Designing a minibinder for the Anaerofustis protein ANASTE_00866

The site on ANASTE_00866, a UPF0342 protein from Anaerofustis, is a helical surface where aromatic rings and methionines lie among lysines and acidic residues. A binder must cover the oily patches without stranding the neighbouring charges away from water or a partner.

Target sequence: MNVYDKANDLAKAIKESDEFKRYKDAAVKVDQNEEHKKMIKNFMDFQYEFYLAQMKGEQPDEKRVEEFNVLYSTISNITDIKEFMEAQMYFARLMEDIQKTVAEASDTGLAFLNELVGK

Starting binder, 93 residues: SDESDRSAVKFLLIFIEDIVKRMKRGVADLEREIERAERRGDEKRVRKLRAQIRGIRKYAAKQVLTKLLMILLTLDDPDEQAAAVEEVKRLFE

Co-folded model of the target and the binder:
Amino acid sequence: MNVYDKANDLAKAIKESDEFKRYKDAAVKVDQNEEHKKMIKNFMDFQYEFYLAQMKGEQPDEKRVEEFNVLYSTISNITDIKEFMEAQMYFARLMEDIQKTVAEASDTGLAFLNELVGK
Amino acid sequence: SDESDRSAVKFLLIFIEDIVKRMKRGVADLEREIERAERRGDEKRVRKLRAQIRGIRKYAAKQVLTKLLMILLTLDDPDEQAAAVEEVKRLFE
Repeated sequence: MNVYDKANDLAKAIKESDEFKRYKDAAVKVDQNEEHKKMIKNFMDFQYEFYLAQMKGEQPDEKRVEEFNVLYSTISNITDIKEFMEAQMYFARLMEDIQKTVAEASDTGLAFLNELVGK
Repeated sequence: SDESDRSAVKFLLIFIEDIVKRMKRGVADLEREIERAERRGDEKRVRKLRAQIRGIRKYAAKQVLTKLLMILLTLDDPDEQAAAVEEVKRLFE
């Protein structure tokens, strides 16, 4: 079996997946509402802020944690944002699982990006 | 649809930009801490801080790779795909 044919089949399968379609549908809905887009960006900002604190061995600022909890509660009650965050998570997880499978056979993709971010 | 493709790519580029920006900020903060630890002769702390930098860069690389691949799968046009790759490259400059 030709390796390139299998790679093309995988790409087609991803494009036809429920995860990919769900993400695209959710993205267009939140893209139409500027307030929702701001909430999504703020949520992502908090997640990275807390990840960096964790990597530094520091506790996040308590006031920032409280602000995050309020935002999280608000987002959880907005169907379009909740759907977008779920769809994005599932699509990213699918892609991460695929990358892990390929990376176990080859380290080429990570080596390329490690060079890029190392700049 | 074309509209859903554009929205999907827009958010992925926003996420990539945030990842790179925060990675650079986090690395810069830790490099300043390394300088202070080196002045004190605290070699154990310097090694710990360098390990944290490697972790931040590796996490950023994995997240950027995932999101860039999602962009390239969303775009049909090779010229648009090339433009997206170049835009991501510029974020690391």

Every structure and outcome here is a computed prediction, not a measurement. Each variant is made from and compared with the incumbent, the best design so far. Mutations are always in the binder and carry forward only where stated.

1. Problem: Would Thr74Gln strengthen the binder's grip? Solution: No, the predicted grip weakens. On helix 2, either side chain rests against target Phe20, while binder Ala61 loses target Asn114. A longer polar group may suit this aromatic neighbourhood poorly.

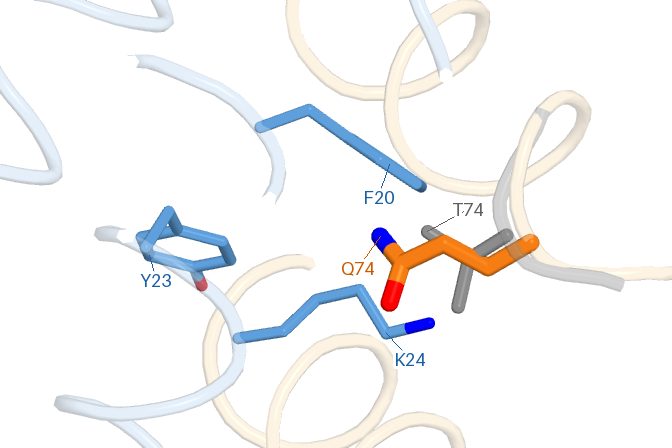
Thr74Gln beside target Phe20, Tyr23 and Lys24, with the old side chain gray, the new one orange and target residues blue. Throughout, dashed lines are the polar contacts of just the one model drawn; the text counts only contacts that most of the models share.

2. Problem: Would ordering Thr66Leu/Glu80Asp give me a better binder? Solution: No, an equivalent one is predicted. On helix 2, Leu66 gives up threonine's hydrogen bonds to target Gln99 and trades target Ala92 for Met95, perhaps an even exchange. Position 80, on helix 3, makes no lasting contact either way.

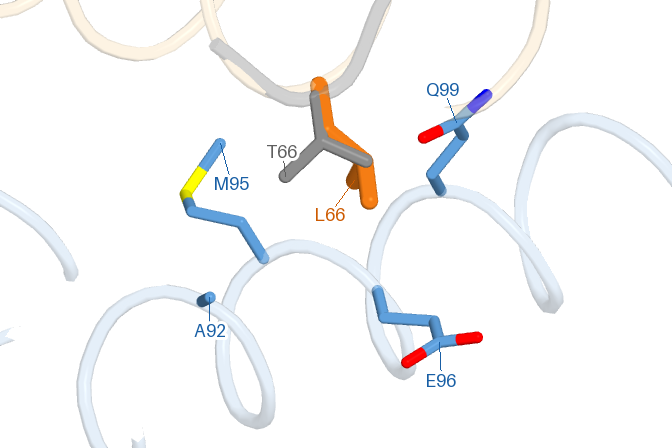
Thr66Leu beside target Ala92, Met95, Glu96 and Gln99.

3. Problem: How does Asp5Glu/Ser7Gly affect the thermodynamic favourability of binding? Solution: It is predicted to go down. Asp5 pairs with target Lys24 and Ser7 hydrogen-bonds to target Asp31, but the variant cannot be placed reliably. Glycine may loosen helix 1, though neither mutation is isolated.

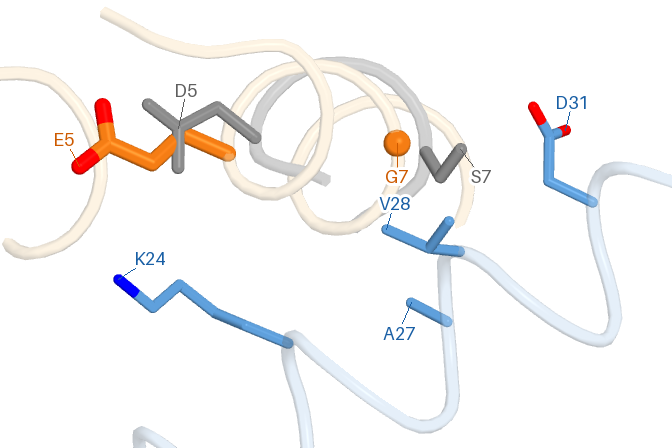
Asp5Glu/Ser7Gly near target Lys24, Ala27, Val28 and Asp31.

4. Problem: Would Phe11Lys/Phe15Leu make the binder better? Solution: Probably not; it looks far worse. The incumbent's helix 1 rings share target Phe84, with Phe11 also covering target Ala27 and Val30. The variant's position is uncertain, but burying a charge there is plausibly costly.

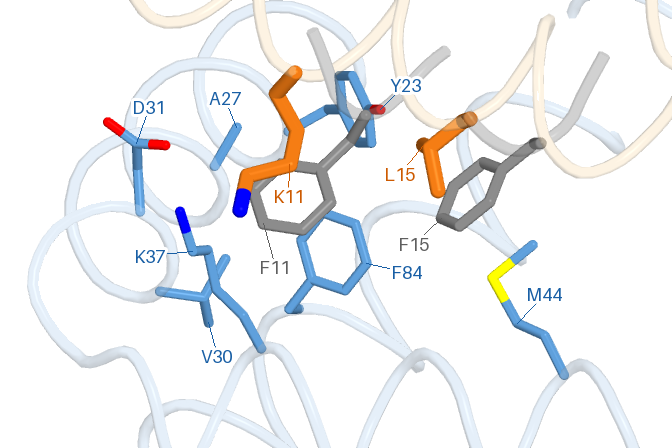
Phe11Lys/Phe15Leu among target Ala27, Val30, Met44 and Phe84.

5. Problem: Is Leu65Phe deleterious to binding? Solution: No, it is predicted to be neutral. This helix 2 residue keeps target Gln99 but loses target Leu113, so the ring appears to add nothing useful.

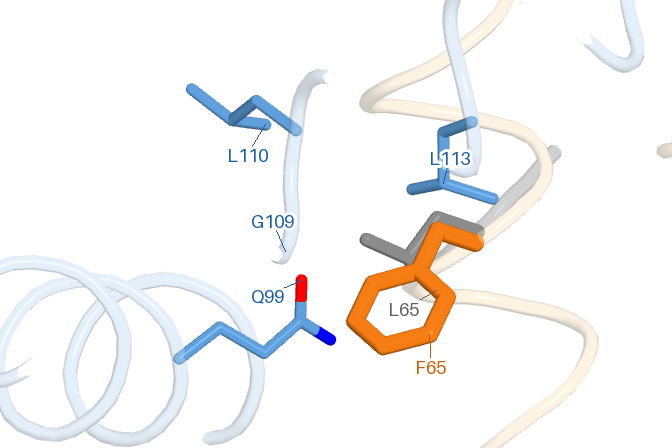
Leu65Phe near target Gln99, Leu110 and Leu113.

6. Problem: Would Phe11His/Leu69Val strengthen the grip? Solution: No, the predicted grip is far weaker. Leu69 touches target Gln99 in the incumbent; no dependable arrangement emerges for the variant. Another polar replacement for Phe11 suggests that its hydrophobic ring matters, although Val69 may share the blame.

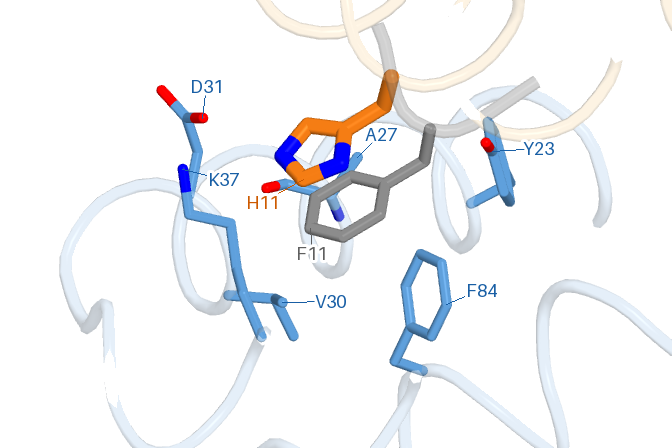
Phe11His among target Ala27, Val30, Lys37 and Phe84.

7. Problem: Would ordering Thr66Leu alone give me a better binder? Solution: No, an equivalent one is expected. Leucine lies against target Met95 and Glu96, and threonine's hydrogen bonds to target Gln99 again seem dispensable.

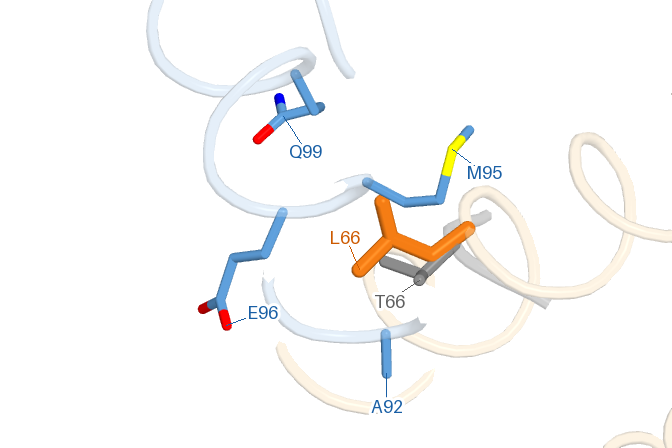
Thr66Leu with target Ala92, Met95, Glu96 and Gln99.

8. Problem: How does Asp5Tyr/Tyr59Lys affect the favourability of binding? Solution: The computed favourability falls. The mutations remove the charge that pairs with target Lys24 and the helix 2 ring that meets target Tyr48 and Tyr51. Either loss could matter, and the new contacts are unresolved.

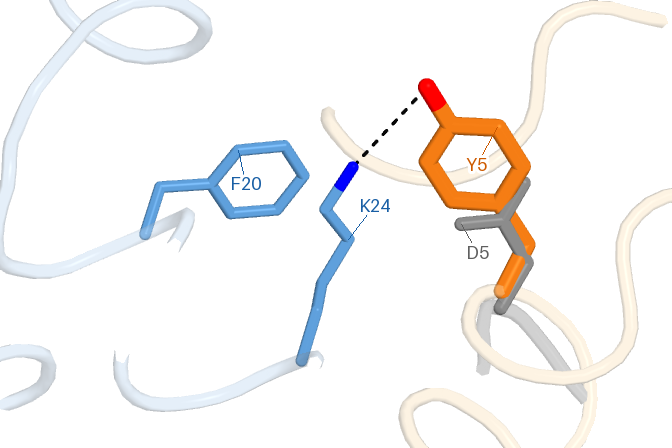
Asp5Tyr near target Phe20 and Lys24.

9. Problem: Would Tyr59Phe/Thr74Ile make the binder better? Solution: Probably not; it looks unchanged. Phe59 keeps target Tyr51 but loses Tyr48, while Ile74 keeps target Phe20 and adds Lys24. The binder shifts, and gains elsewhere may offset contacts shed at the start of helix 1.

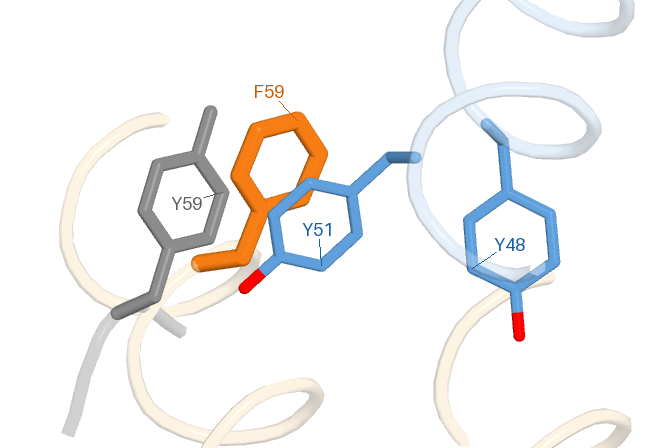
Tyr59Phe beside target Tyr48 and Tyr51.

10. Problem: Is Leu73Pro deleterious to binding? Solution: No, it is neutral as modelled. Leucine touches target Ala11, Ile14 and Met95; proline touches target Ile14 and Phe20. Proline usually disrupts helices, but may be tolerated this near the end of helix 2.

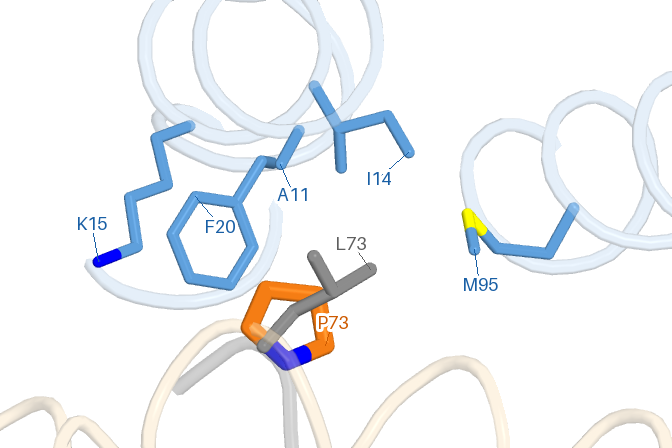
Leu73Pro among target Ala11, Ile14, Phe20 and Met95.

11. Problem: Would Lys10Arg/Ile14Glu strengthen the grip? Solution: Yes, predicted binding strengthens, and both helix 1 mutations carry forward. Arg10 keeps the salt bridge to target Asp31 without lysine's close approach to target Lys37. Glu14 replaces an unengaged isoleucine and bridges to target Lys37 and Lys41, despite lying near Asp31. Better charge matching probably explains the pair's gain.

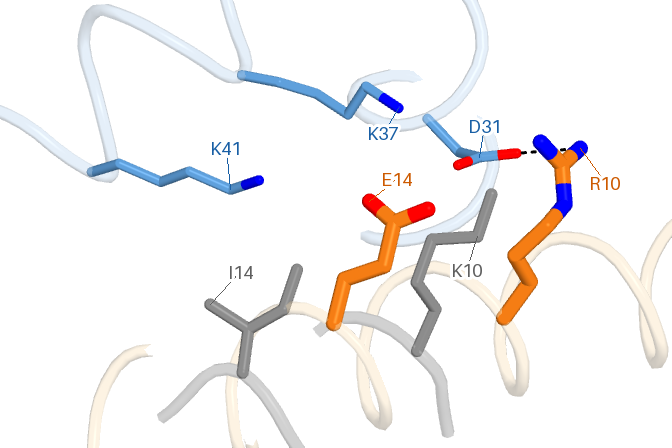
Lys10Arg/Ile14Glu with target Asp31, Lys37 and Lys41.

12. Problem: Would ordering Phe15Leu give me a better binder than I have now? Solution: Yes, a far better one is predicted, and it becomes the incumbent. Leucine keeps target Met44 and Phe84 and exchanges Ile40 for Lys41. Binder Phe11 now reaches target Ile40 and binder Ile19 reaches target Met44, suggesting that less bulk lets helix 1 settle. In hindsight, Phe11Lys is the likelier culprit in variant 4.

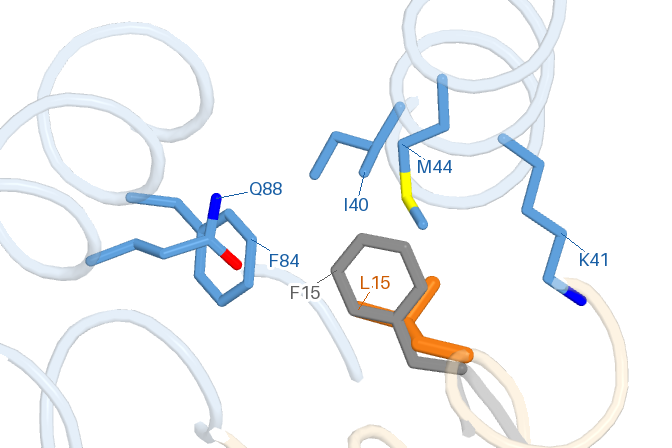
Phe15Leu among target Ile40, Lys41, Met44 and Phe84.

13. Problem: How does Thr66Ser affect the favourability of binding? Solution: It is essentially unaffected in the prediction. Threonine now sits against target Phe91 and Ala92, and serine retains only Ala92, so the methyl group seems to contribute little.

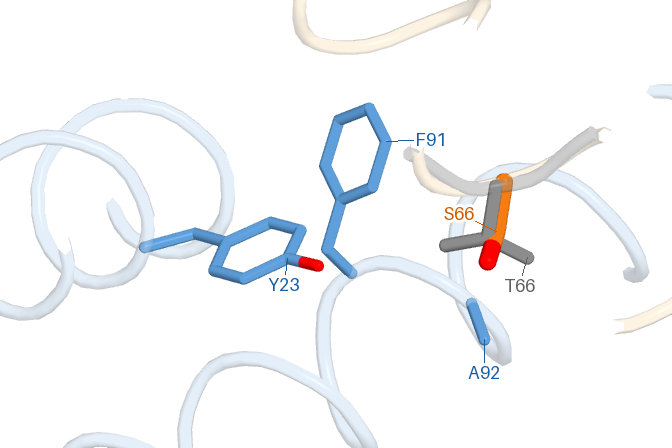
Thr66Ser near target Tyr23, Phe91 and Ala92.

14. Problem: Would Ala8Ile/Glu14Asn make the binder better? Solution: Probably not; it looks unchanged. On helix 1, Ile8 presses against target Lys24, Ala27 and Val28, which alanine only grazes. Asn14 swaps glutamate's salt bridges for a hydrogen bond to target Lys41. Added packing may cancel lost charge pairing.

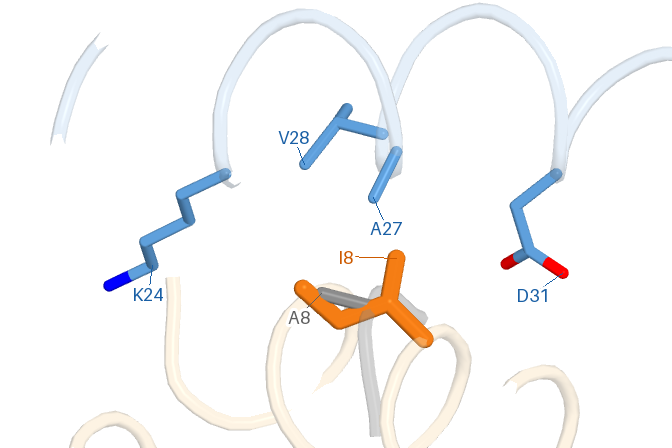
Ala8Ile beside target Lys24, Ala27, Val28 and Asp31.

15. Problem: Is Arg22His deleterious to binding? Solution: Yes, it is predicted to be. From helix 1, arginine lies along target Met44 and Tyr48 and forms a salt bridge with target Asp45. Histidine loses Met44 and replaces the bridge with a hydrogen bond, probably because it is shorter and mostly uncharged.

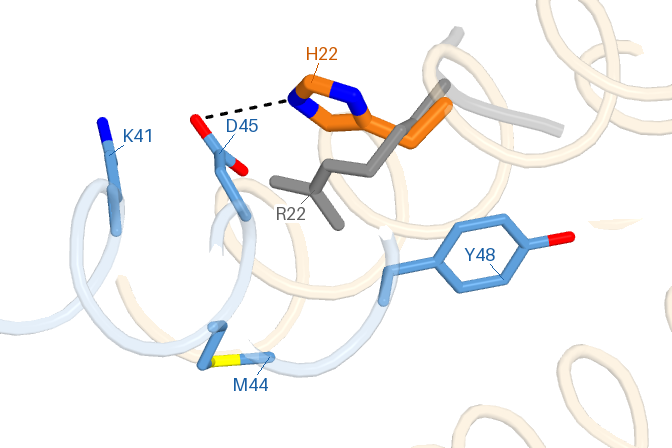
Arg22His near target Met44, Asp45 and Tyr48.

16. Problem: Would Gln52Glu strengthen the grip? Solution: No, predicted binding stays roughly where it was. This helix 2 residue keeps target Met55 and adds Lys56 without forming a salt bridge. Binder Ile56 loses target Met55, possibly offsetting the gain.

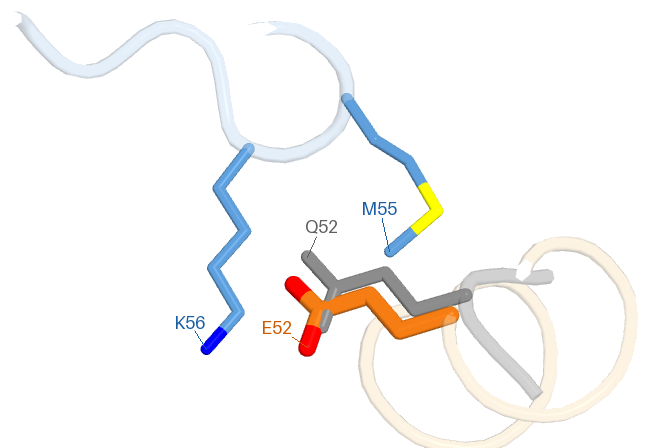
Gln52Glu beside target Met55 and Lys56.

17. Problem: Would ordering Met70Val give me a better binder? Solution: No, an equivalent one is predicted. On helix 2, valine loses target Lys24 but still meets target Phe20, Tyr23 and Phe91, so a smaller hydrophobic group apparently suffices.

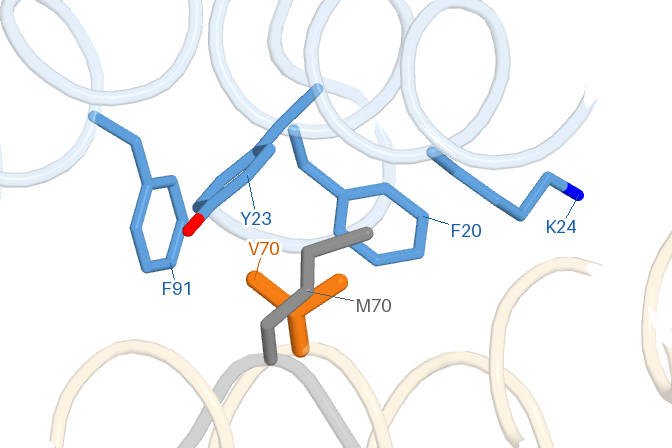
Met70Val among target Phe20, Tyr23, Lys24 and Phe91.

18. Problem: How does Leu15Pro/Asp76Gly affect the favourability of binding? Solution: It is predicted to drop sharply. Proline replaces the leucine facing target Met44 and Phe84, and glycine removes a loop charge paired with target Lys15. No trustworthy placement results; a kink midway along helix 1 is plausible but unproven.

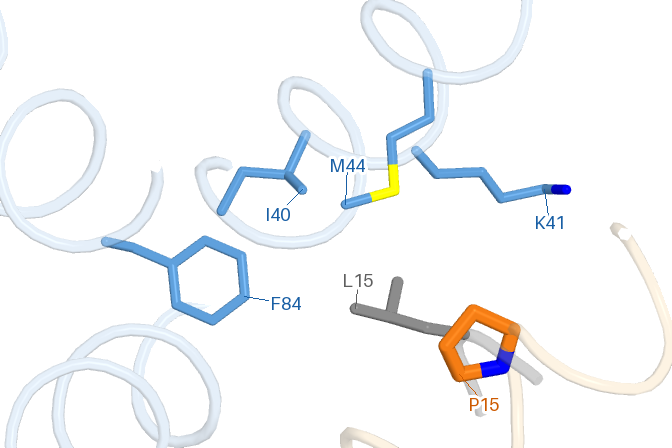
Leu15Pro near target Ile40, Lys41, Met44 and Phe84.

19. Problem: Would Leu12Phe/Gln52Glu make the binder better? Solution: Probably, yes, and both mutations are kept. On helix 1, Phe12 retains target Tyr23 and Phe84 and adds Ala27, while Glu52 again adds target Lys56. Since Gln52Glu alone looks neutral, the gain likely comes from the new ring fitting among aromatic neighbours.

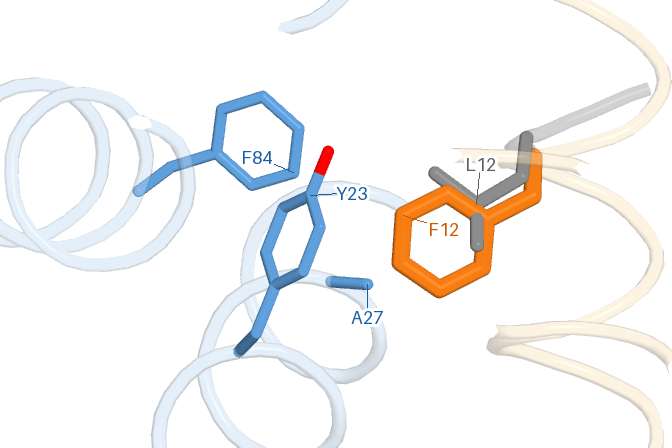
Leu12Phe beside target Tyr23, Ala27 and Phe84.

The best design overall carries Lys10Arg/Leu12Phe/Ile14Glu/Phe15Leu/Gln52Glu. It is predicted to bind far better than the starting design, with a confidently modelled interface.

Final sequence: SDESDRSAVRFFLELIEDIVKRMKRGVADLEREIERAERRGDEKRVRKLRAEIRGIRKYAAKQVLTKLLMILLTLDDPDEQAAAVEEVKRLFE

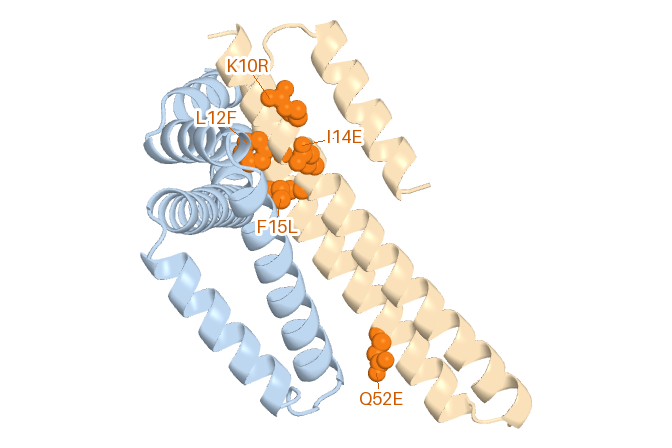
The whole final complex, with the target pale blue, the binder pale orange and side chains that differ from the start as orange spheres.

The predictions favor a closely fitted hydrophobic face on binder helix 1: Phe11, Phe12 and the smaller Leu15, gathered around target Phe84. Beside it they favor complementary charges, with Arg10 facing target Asp31, Glu14 facing target Lys37 and Lys41, and Arg22 facing target Asp45.

Helix 2 adds nonpolar coverage through Tyr59, Met70 and Leu73, and appears more forgiving, tolerating the substitutions tried at binder positions 52, 65, 66, 70 and 73. The predictions disfavor His22 and Gln74 in the binder. On the less certain evidence of paired mutations, they also argue against polar residues at 11, proline at 15, glycine at 7, lysine at 59 and replacing Asp5.